Designing a minibinder against a DUF1415 domain-containing protein

The target, a DUF1415 domain-containing protein from Alteromonadaceae, had this sequence: MNYIPPTPACEDVKRWLDTMVIGHNFCPFARFVRDQQRIRYVDIASDDMAEVLTGLRAEFDHLDETPKTSTTLVVLPLGWQDFEDYLLLVDVAQQSLEHWGYEGCYQLASFHPDYLFDGEPSGAASHFTNRAPHPVIHIIREAEMEQALAHHADPESIPQTNIETAESLGKKALQAQLDACKHRD

The starting design was a 65-residue minibinder: MKKLTFREQRKIAKEIKKEWKERGGSAEAMKETLEEFSKRYGLSLKTLNFFIWLFRIFRFSFSLR

Backbone model:
């Protein structure tokens, strides 16, 4: 039982989730949720920060009202291709989440085609754990994350295991796989 | 040995972010911050790195190698 992605950009993100995030086990939460419950995909096709934040608030409301939806992937196909612009949006979204009183209930994970971790060289393969075909804000229920981690044999090793997996695969193979997730319009 | 709750783990992750930024927000500052937190809380660097990853309050990746 899978939610049907409503747009080509959401289809790209679903392919990426299935083949890279779950396929390389970069986020065991994603695998846990896919195996047990439904993943919601939505576009917010707006380059306006206020419209994106309004849409995010509506998706929090949807999660409050819809227990069957385990998690939501918000795809941003328009206007956020510059990584620094995207990071500003994520900072404001996090501040809004806290202001709205959702801390402890929901958390955000960020994904972007040009994602860079602080603390890793710009050419590191490890950045690919968070490189998606489009900018994404992932809304995670903390209760679902806690349940997923309780089922993991060694959750504290996840971050280092991710780095090692990405390095073993190599950035050339990871980039080719990421490119293959993208539709051609 | 008492297990930390999600709330306690989030608090530590937020403190790491704050003190890391106070030290200048560099990779070197993160190493210093994590070493101080390891002493302060009696937690391994592996555990602290996991808290940073788990709560995604900021985008930092720290190799344990």
């Amino acid at each position: 039982m899978n939610y049907i992605p409503p747009t080509p950009a959401c289809e790209d993100v679903k392919r990426w989730l299935d083949t890279m995030v779950i396929g390389h086990n970069f986020c065991p939460f994603a695998r846990f949720v896919r195996d047990q419950q439904r993943i919601r995909y939505v576009d917010i096709a707006s380059d306006d920060m206020a419209e994106v934040l309004t849409g995010l608030r509506a998706e929090f409301d949807h999660l409050d009202e819809t227990p069957k939806t385990s998690t939501t992937l918000v795809v941003l196909p328009l206007g956020w291709q510059d990584f620094e612009d995207y990071l500003l949006l994520v900072d404001v979204a996090q501040q809004s989440l806290e202001h709205w009183g959702y801390e402890g209930c929901y958390q955000l994970a960020s994904f972007h085609p040009d994602y860079l971790f602080d603390g890793e060289p710009s050419g590191a393969a490890s950045h690919f754990t968070n490189r998606a075909p489009h900018p994404v804000i992932h809304i995670i229920r903390e209760a679902e994350m806690e349940q997923a981690l309780a089922h993991h044999a060694d959750p504290e090793s996840i971050p280092q295991t991710n780095i090692e997996t990405a390095e073993s695969l190599g950035k050339k193979a990871l980039q080719a796989q990421l490119d293959a997730c993208k539709h051609r319009d | 040995m008492k297990k930390l709750t999600f709330r306690e783990q989030r608090k530590i992750a937020k403190e790491i972010k704050k003190e890391w930024k106070e030290r200048g927000g560099s990779a070197e500052a993160m190493k210093e911050t994590l070493e101080e937190f390891s002493k302060r809380y009696g937690l391994s660097l592996k555990t602290l790195n996991f808290f940073i990853w788990l709560f995604r309050i900021f985008r930092f990746s720290f190799s344990l190698r």

The site combined hydrophobic patches with many acidic side chains. The binder's first helix faced target Glu103, Glu142 and the surface around Met145 and Leu149. Its third helix lay along the target from Met145 to Pro159, and its C-terminal loop ran past target Tyr115 to Glu120 and on toward Glu167. All structures and binding effects described here were computed, and none was measured. Each variant was made from the current lead, initially the starting design, and compared with it.

The first variant combined Phe6Leu and Phe55Trp. Phe6, in the first helix, had packed against target Met145, Glu146 and Leu149, while loop residue Phe55 grazed Gln107 and Glu142. The predicted effect was negative. Leu6 reached only Glu142 and Glu146, and although Trp55 settled against Gln107, Glu142 and Met145, this may not have repaid the hydrophobic contact lost at position 6.

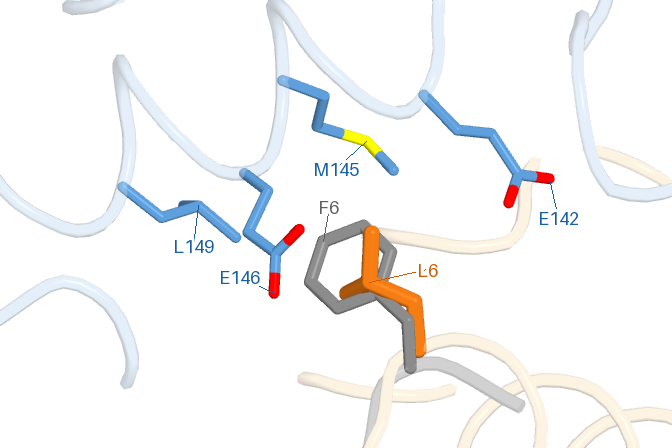
Phe6Leu beside target Glu142, Met145, Glu146 and Leu149, with the old side chain gray, the new one orange and target residues blue. Throughout, dashed lines are the polar contacts of just the one model drawn; the description keeps to bonds found in a majority of the models.

Trp53Met, Arg56Trp and Arg65Val came next. Trp53, in the third helix, had covered target Ile158 and Pro159, while in the loop Arg56 touched Ala109 and Arg65 formed a salt bridge with Glu167. Predicted affinity decreased. Met53 kept only Pro159, and neither Trp56 nor Val65 found a stable partner. Reduced packing and the missing charge pair were both plausible causes.

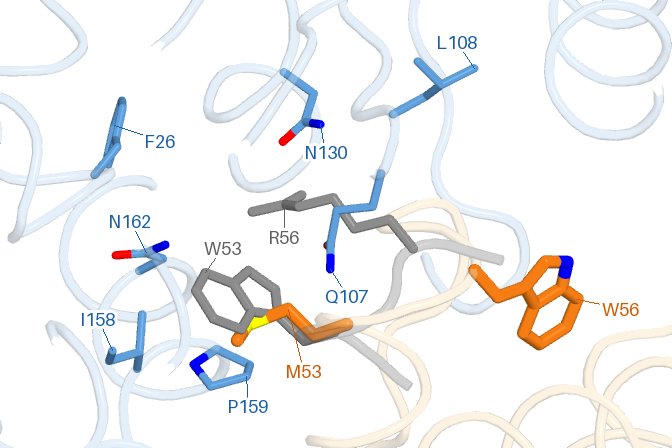
Trp53Met and Arg56Trp near target Gln107, Leu108, Ile158 and Pro159.

Another variant carried Arg10Pro, Lys46His and Ser63Leu. Arg10, in the first helix, had touched target Glu103 and paired with Glu142. Lys46, in the third, had paired with Asp154, packed on Glu156 and hydrogen-bonded to Ser157, while loop residue Ser63 only brushed Glu120, Gln160 and Ile163. The set was predicted to be very harmful. No reliable binding arrangement emerged, so new contacts could not be assigned. Losing positive charges opposite acidic residues probably hurt, as might a proline disrupting the helix.

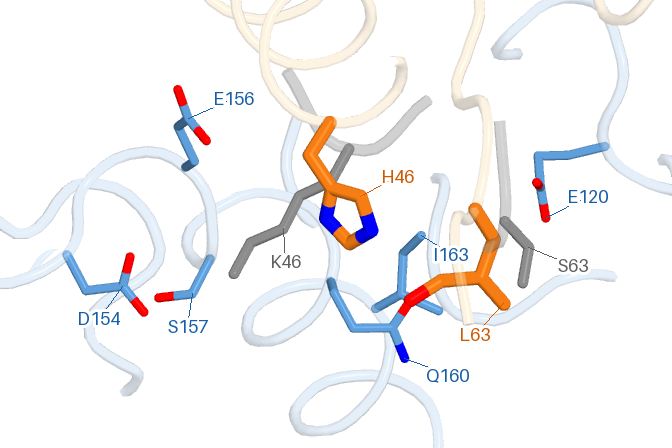
Ser63Leu and Lys46His with target Glu120, Asp154, Glu156, Ser157, Gln160 and Ile163.

Phe55Leu, Arg59Val and Arg65Met all altered the loop. Phe55 had been marginal and Arg65 had paired with target Glu167. Arg59 had packed on Phe83, Leu87 and Tyr115, hydrogen-bonded to the backbones of Leu116 and Asp118, and formed a salt bridge with Asp118. Predicted affinity was much lower. The binder shifted, Val59 made only a backbone hydrogen bond with Leu108, and Leu55 and Met65 had no lasting contacts. A short, neutral valine presumably could not replace arginine's combination of reach and charge.

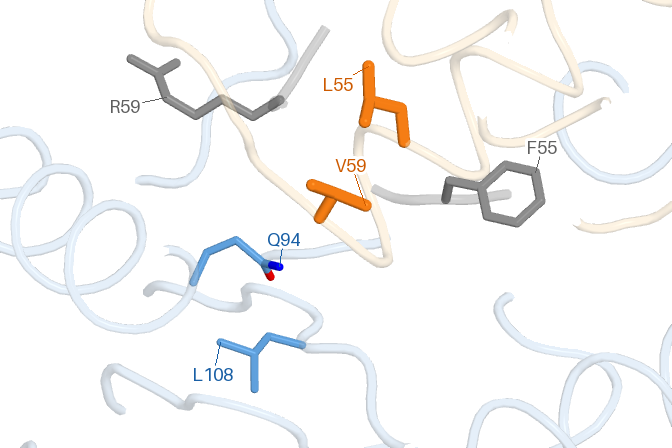
Arg59Val and Phe55Leu near target Gln94 and Leu108, with the old binder overlaid on the new pose.

Ser63Glu and Leu64Gln changed the end of the loop, where Ser63 made glancing contacts and Leu64 held target Gln160 through packing and a backbone hydrogen bond. Predicted affinity was essentially unchanged, and the current lead stayed. Glu63 packed on Ile163 but approached the like charge of Glu167, while Gln64 kept only the hydrogen bond. Small gains and losses may have cancelled.

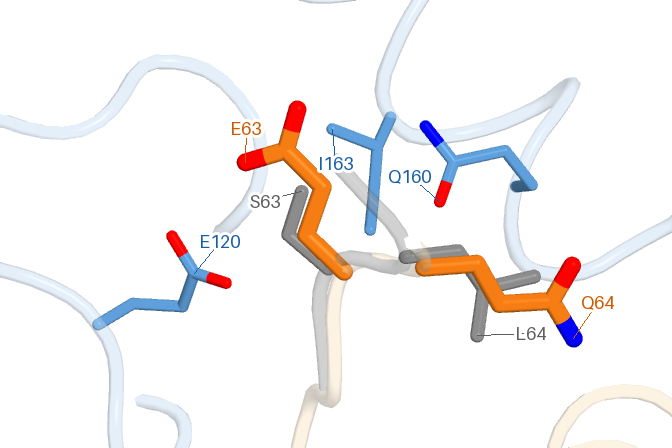
Ser63Glu and Leu64Gln beside target Glu120, Gln160 and Ile163.

Leu54Trp was then paired with Arg59Met. Leu54, in the third helix, had rested on target Met145 and Leu149, and Arg59 had joined Asp118 and the pocket lined by Phe83, Leu87 and Tyr115. The pair had a negative predicted effect. Trp54 kept leucine's partners and added a hydrogen bond to Gln107, but Met59 made no stable contact and the binder moved. A long, flexible side chain without the charge seemed insufficient for this pocket.

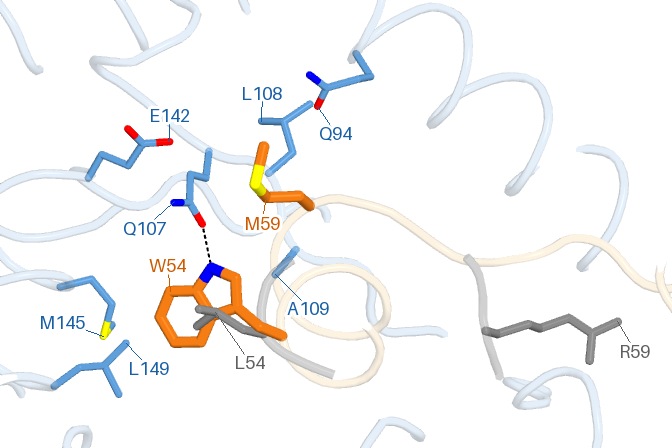
Arg59Met and Leu54Trp with target Gln107, Met145 and Leu149, the old binder superimposed on the new pose.

Phe6Met and Phe50Ile each removed an aromatic ring. Phe6 had covered target Met145, Glu146 and Leu149, and Phe50, in the third helix, had spanned Leu149, Pro155, Glu156 and Pro159. Predicted affinity fell sharply. Met6 touched only Glu146, Ile50 no longer reached Leu149, and binder Lys46 lost its hydrogen bond to Ser157. Withdrawing both rings from Leu149 probably left that hydrophobic surface poorly covered.

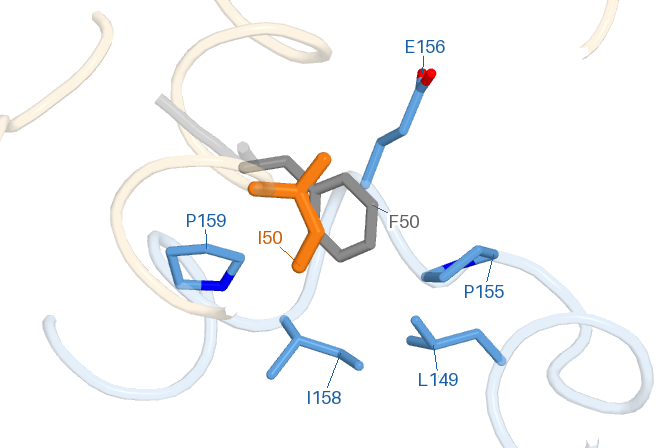
Phe50Ile among target Leu149, Pro155, Glu156, Ile158 and Pro159.

The next variant made the loop replacements Phe55Ser, Phe60His and Ser63Lys. Phe55 and Ser63 had touched the target only lightly, whereas Phe60 lay against Asp118 and Gly119. Together they were predicted to be harmful. Lys63 gained a salt bridge with Glu167, but His60 lost Gly119 and Ser55 had no steady partner. The new charge pair apparently did not offset giving up the phenylalanines.

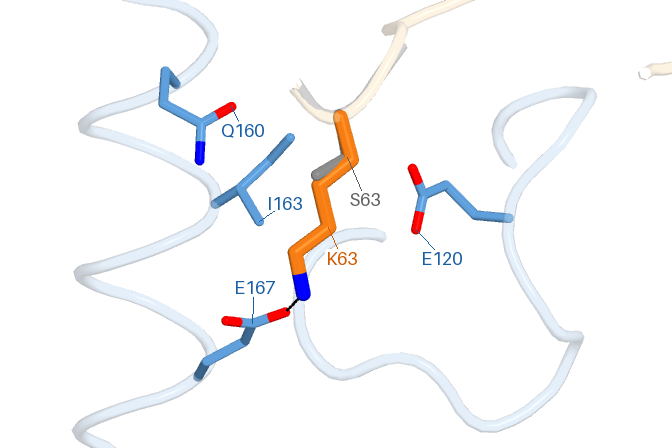
Ser63Lys with target Glu120, Gln160, Ile163 and Glu167.

Leu54Lys and Arg56Tyr replaced the leucine on target Met145 and Leu149 and the arginine on Ala109. This combination was predicted to be harmless, though it did not displace the current lead. Lys54 still packed on Leu149, perhaps through the hydrocarbon part of its side chain, and Tyr56 retained Ala109. A positive charge thus seemed dispensable at position 56.

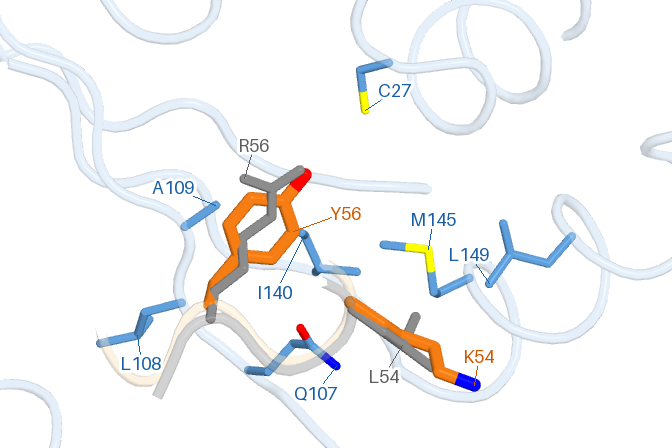
Arg56Tyr and Leu54Lys near target Gln107, Ala109, Met145 and Leu149.

Arg56Pro and Phe60Tyr altered the loop residues that touched target Ala109 and Asp118 with Gly119, respectively. Predicted affinity increased, and this variant became the current lead. Pro56 lay lightly against Gln107, Leu108 and Ala109, Tyr60 kept phenylalanine's partners, and binder Phe6 added contact with Glu142. These modest changes did not clearly explain the gain. Proline may have stiffened the loop in a useful shape, but neither replacement was tested alone.

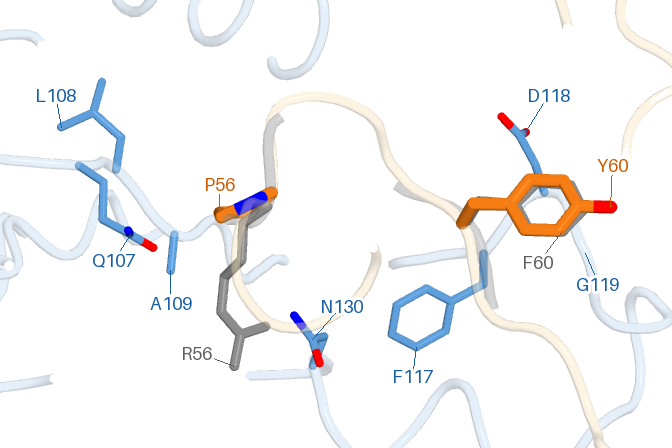
Arg56Pro and Phe60Tyr with target Gln107, Leu108, Ala109, Asp118 and Gly119.

On this background came Arg10Lys and Thr47Pro. Arg10 had engaged target Glu103 and Glu142, and Thr47, in the third helix, had packed against and hydrogen-bonded to Glu156. The predicted effect was strongly negative. The complex could not be modelled with confidence. Lysine keeps the charge but lacks arginine's broad hydrogen-bonding group, and proline removes threonine's hydroxyl and can distort a helix, so either might have been responsible.

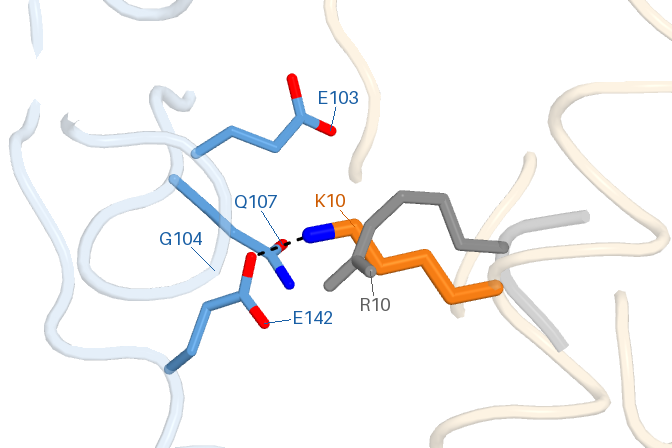
Arg10Lys beside target Glu103, Gly104, Gln107 and Glu142.

Phe51Tyr and Ser63Arg followed. Phe51, in the third helix, had no regular target contact, and Ser63 skimmed Glu120, Gln160 and Ile163. Predicted affinity stayed about level, so neither was kept. Tyr51 remained uninvolved, while Arg63 packed on Glu120 and Ile163 and formed salt bridges with Glu120 and Glu167. Such pairs can contribute little when they must compete with water, which might explain the outcome.

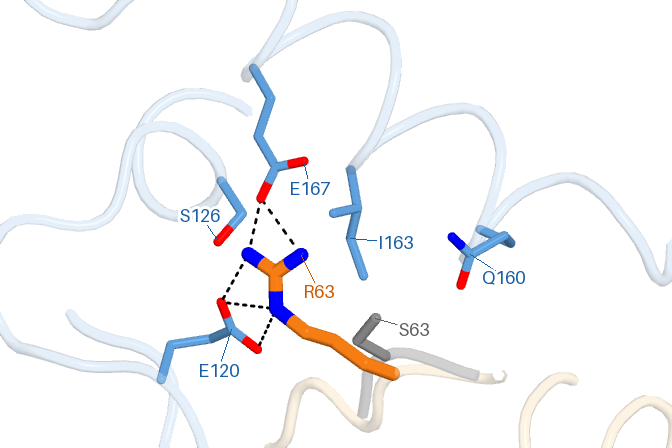
Ser63Arg among target Glu120, Ser126, Gln160, Ile163 and Glu167.

Pro56Trp and Leu64Val changed the proline beside target Gln107, Leu108 and Ala109 and the leucine on Gln160. Predicted affinity was lower. Trp56 again found no stable contact, and Val64 retained the backbone hydrogen bond to Gln160 without the packing. Since that packing had also disappeared in the neutral variant containing Gln64, position 56 was the likelier cause.

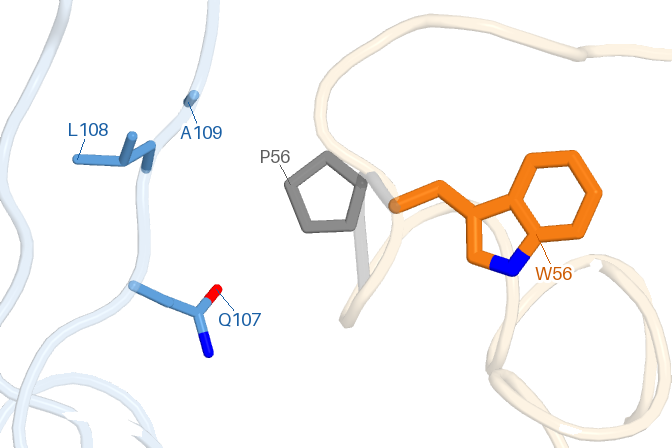
Pro56Trp next to target Gln107, Leu108 and Ala109.

Phe6Leu and Arg10Ala both lay in the first helix, where Phe6 now covered target Glu142, Met145, Glu146 and Leu149, and Arg10 reached Glu103 and Glu142. They were predicted to be severely harmful. Leu6 again lost Met145 and Leu149, and Ala10 had no steady contact, although binder Lys14 gained a salt bridge with Glu98. The drop exceeded that of the earlier Leu6 variant, suggesting an important role for Arg10.

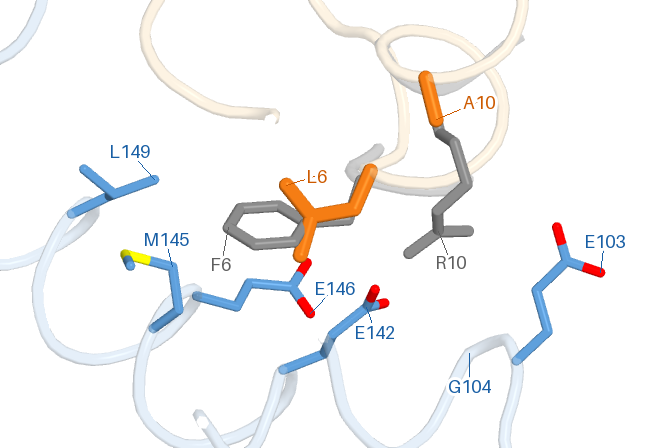
Phe6Leu and Arg10Ala with target Glu103, Glu142, Met145, Glu146 and Leu149.

A further variant joined Phe6Met, Ser61Leu and Ser63Arg. Phe6 had sat on the patch around target Met145, loop residue Ser61 touched just Phe117 in the current lead, and Ser63 made only slight contacts. The predicted effect was neutral, and the variant was set aside. Leu61 packed on Phe117, Glu120 and Ile163 and made a backbone hydrogen bond with Asp118, while Arg63 paired with Glu120 and Glu167. Met6 missed Met145 and Leu149, so a loss there may have masked a gain in the loop.

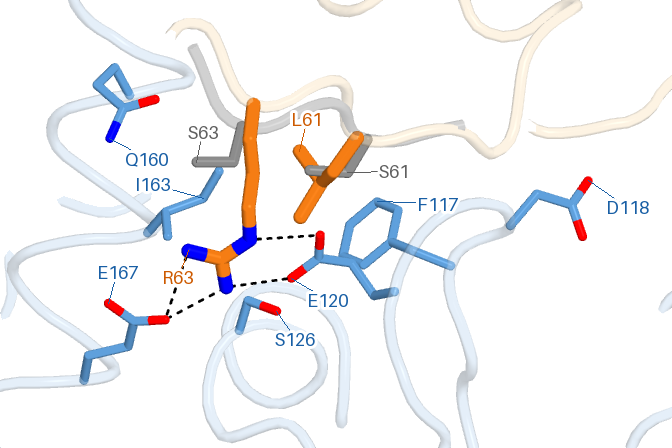
Ser61Leu and Ser63Arg with target Phe117, Asp118, Glu120, Ile163 and Glu167.

Leu54Tyr and Tyr60Arg replaced residues that had packed on target Met145 and Leu149 and on Asp118 and Gly119, respectively. Predicted affinity decreased. Tyr54 kept its predecessor's contacts and hydrogen-bonded to Gln107. Arg60 reached Phe83, Leu87, Leu116 and Asp118, while binder Arg59 lost its hold on Phe83, Tyr115 and Leu116. The neighbouring arginines probably competed for one pocket.

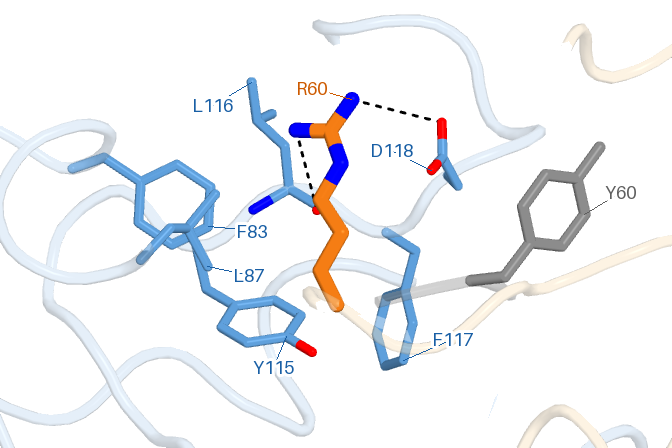
Tyr60Arg near target Phe83, Leu87, Tyr115, Leu116 and Asp118, with the old binder laid over the new pose.

Asn49Ala was combined with Ser61Leu and Ser63Arg. Asn49, in the third helix, had grazed target Pro159, Ser61 had touched Phe117, and Ser63 had brushed Glu120, Gln160 and Ile163. The predicted effect was positive, and all three entered the current lead. Ala49 only skimmed Pro159 and Gln160. Leu61 again packed on Phe117, Glu120 and Ile163 and bonded to the Asp118 backbone, and Arg63 bridged Glu120 and Glu167. The loop contacts may have paid off now that Phe6 was intact, although alanine, which favors helices, could also have contributed.

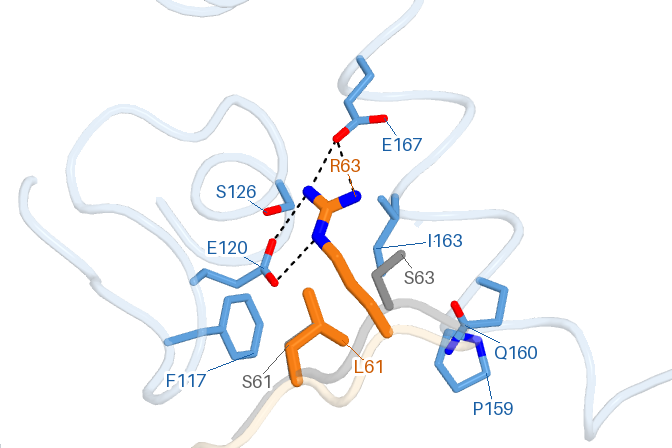
Ser61Leu and Ser63Arg amid target Phe117, Glu120, Pro159, Gln160, Ile163 and Glu167.

Arg10Ala, Arg59Phe and Leu61Asn changed the arginine paired with target Glu142, the arginine in the pocket beside Asp118, and the leucine on Phe117, Glu120 and Ile163. Predicted affinity dropped steeply. Ala10 and Phe59 made no lasting contacts, the binder shifted, and its Lys46 lost the salt bridge to Asp154. Asn61 moved into the vacated pocket and hydrogen-bonded to Leu116 and Asp118, but a neutral amide presumably could not make up for the missing arginines.

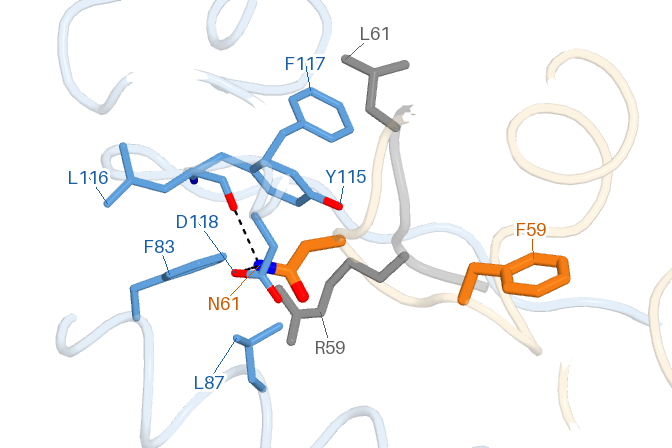
Leu61Asn and Arg59Phe with target Phe83, Leu87, Tyr115, Leu116 and Asp118, the old binder overlaid on the new pose.

The best design overall carried Asn49Ala, Arg56Pro, Phe60Tyr, Ser61Leu and Ser63Arg. Its interface was modelled with confidence, and its predicted affinity was higher than that of the starting design.

Its sequence was: MKKLTFREQRKIAKEIKKEWKERGGSAEAMKETLEEFSKRYGLSLKTLAFFIWLFPIFRYLFRLR

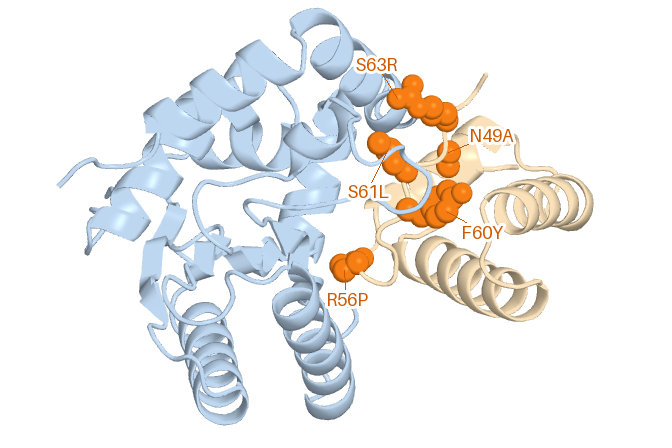
The whole final complex, with the target pale blue, the binder pale orange and side chains that differ from the start as orange spheres.

For this target, the predictions favored positive charges placed against the acidic residues. Binder Arg10 paired with target Glu142, Lys14 with Glu103 and Lys46 with Asp154, while Arg59 filled the pocket of Phe83, Leu87 and Tyr115 and paired with Asp118. Every variant lacking Arg10 or Arg59 had lower predicted affinity, although each carried other replacements too. The hydrophobic surface from target Met145 to Pro159 appeared best served by aromatic rings at binder positions 6, 50 and 53, with Leu54 alongside and Thr47 hydrogen-bonding to Glu156.

In the binder's loop, the predictions favored proline at 56 together with tyrosine at 60, and leucine at 61 with arginine at 63, reaching target Phe117, Glu120, Ile163 and Glu167, in the company of Ala49. They argued against shrinking the aromatic residues, putting proline into the interface helices, using tryptophan at 56, or placing a competing arginine at 60. New contacts generally did not rescue a variant that had given up established ones.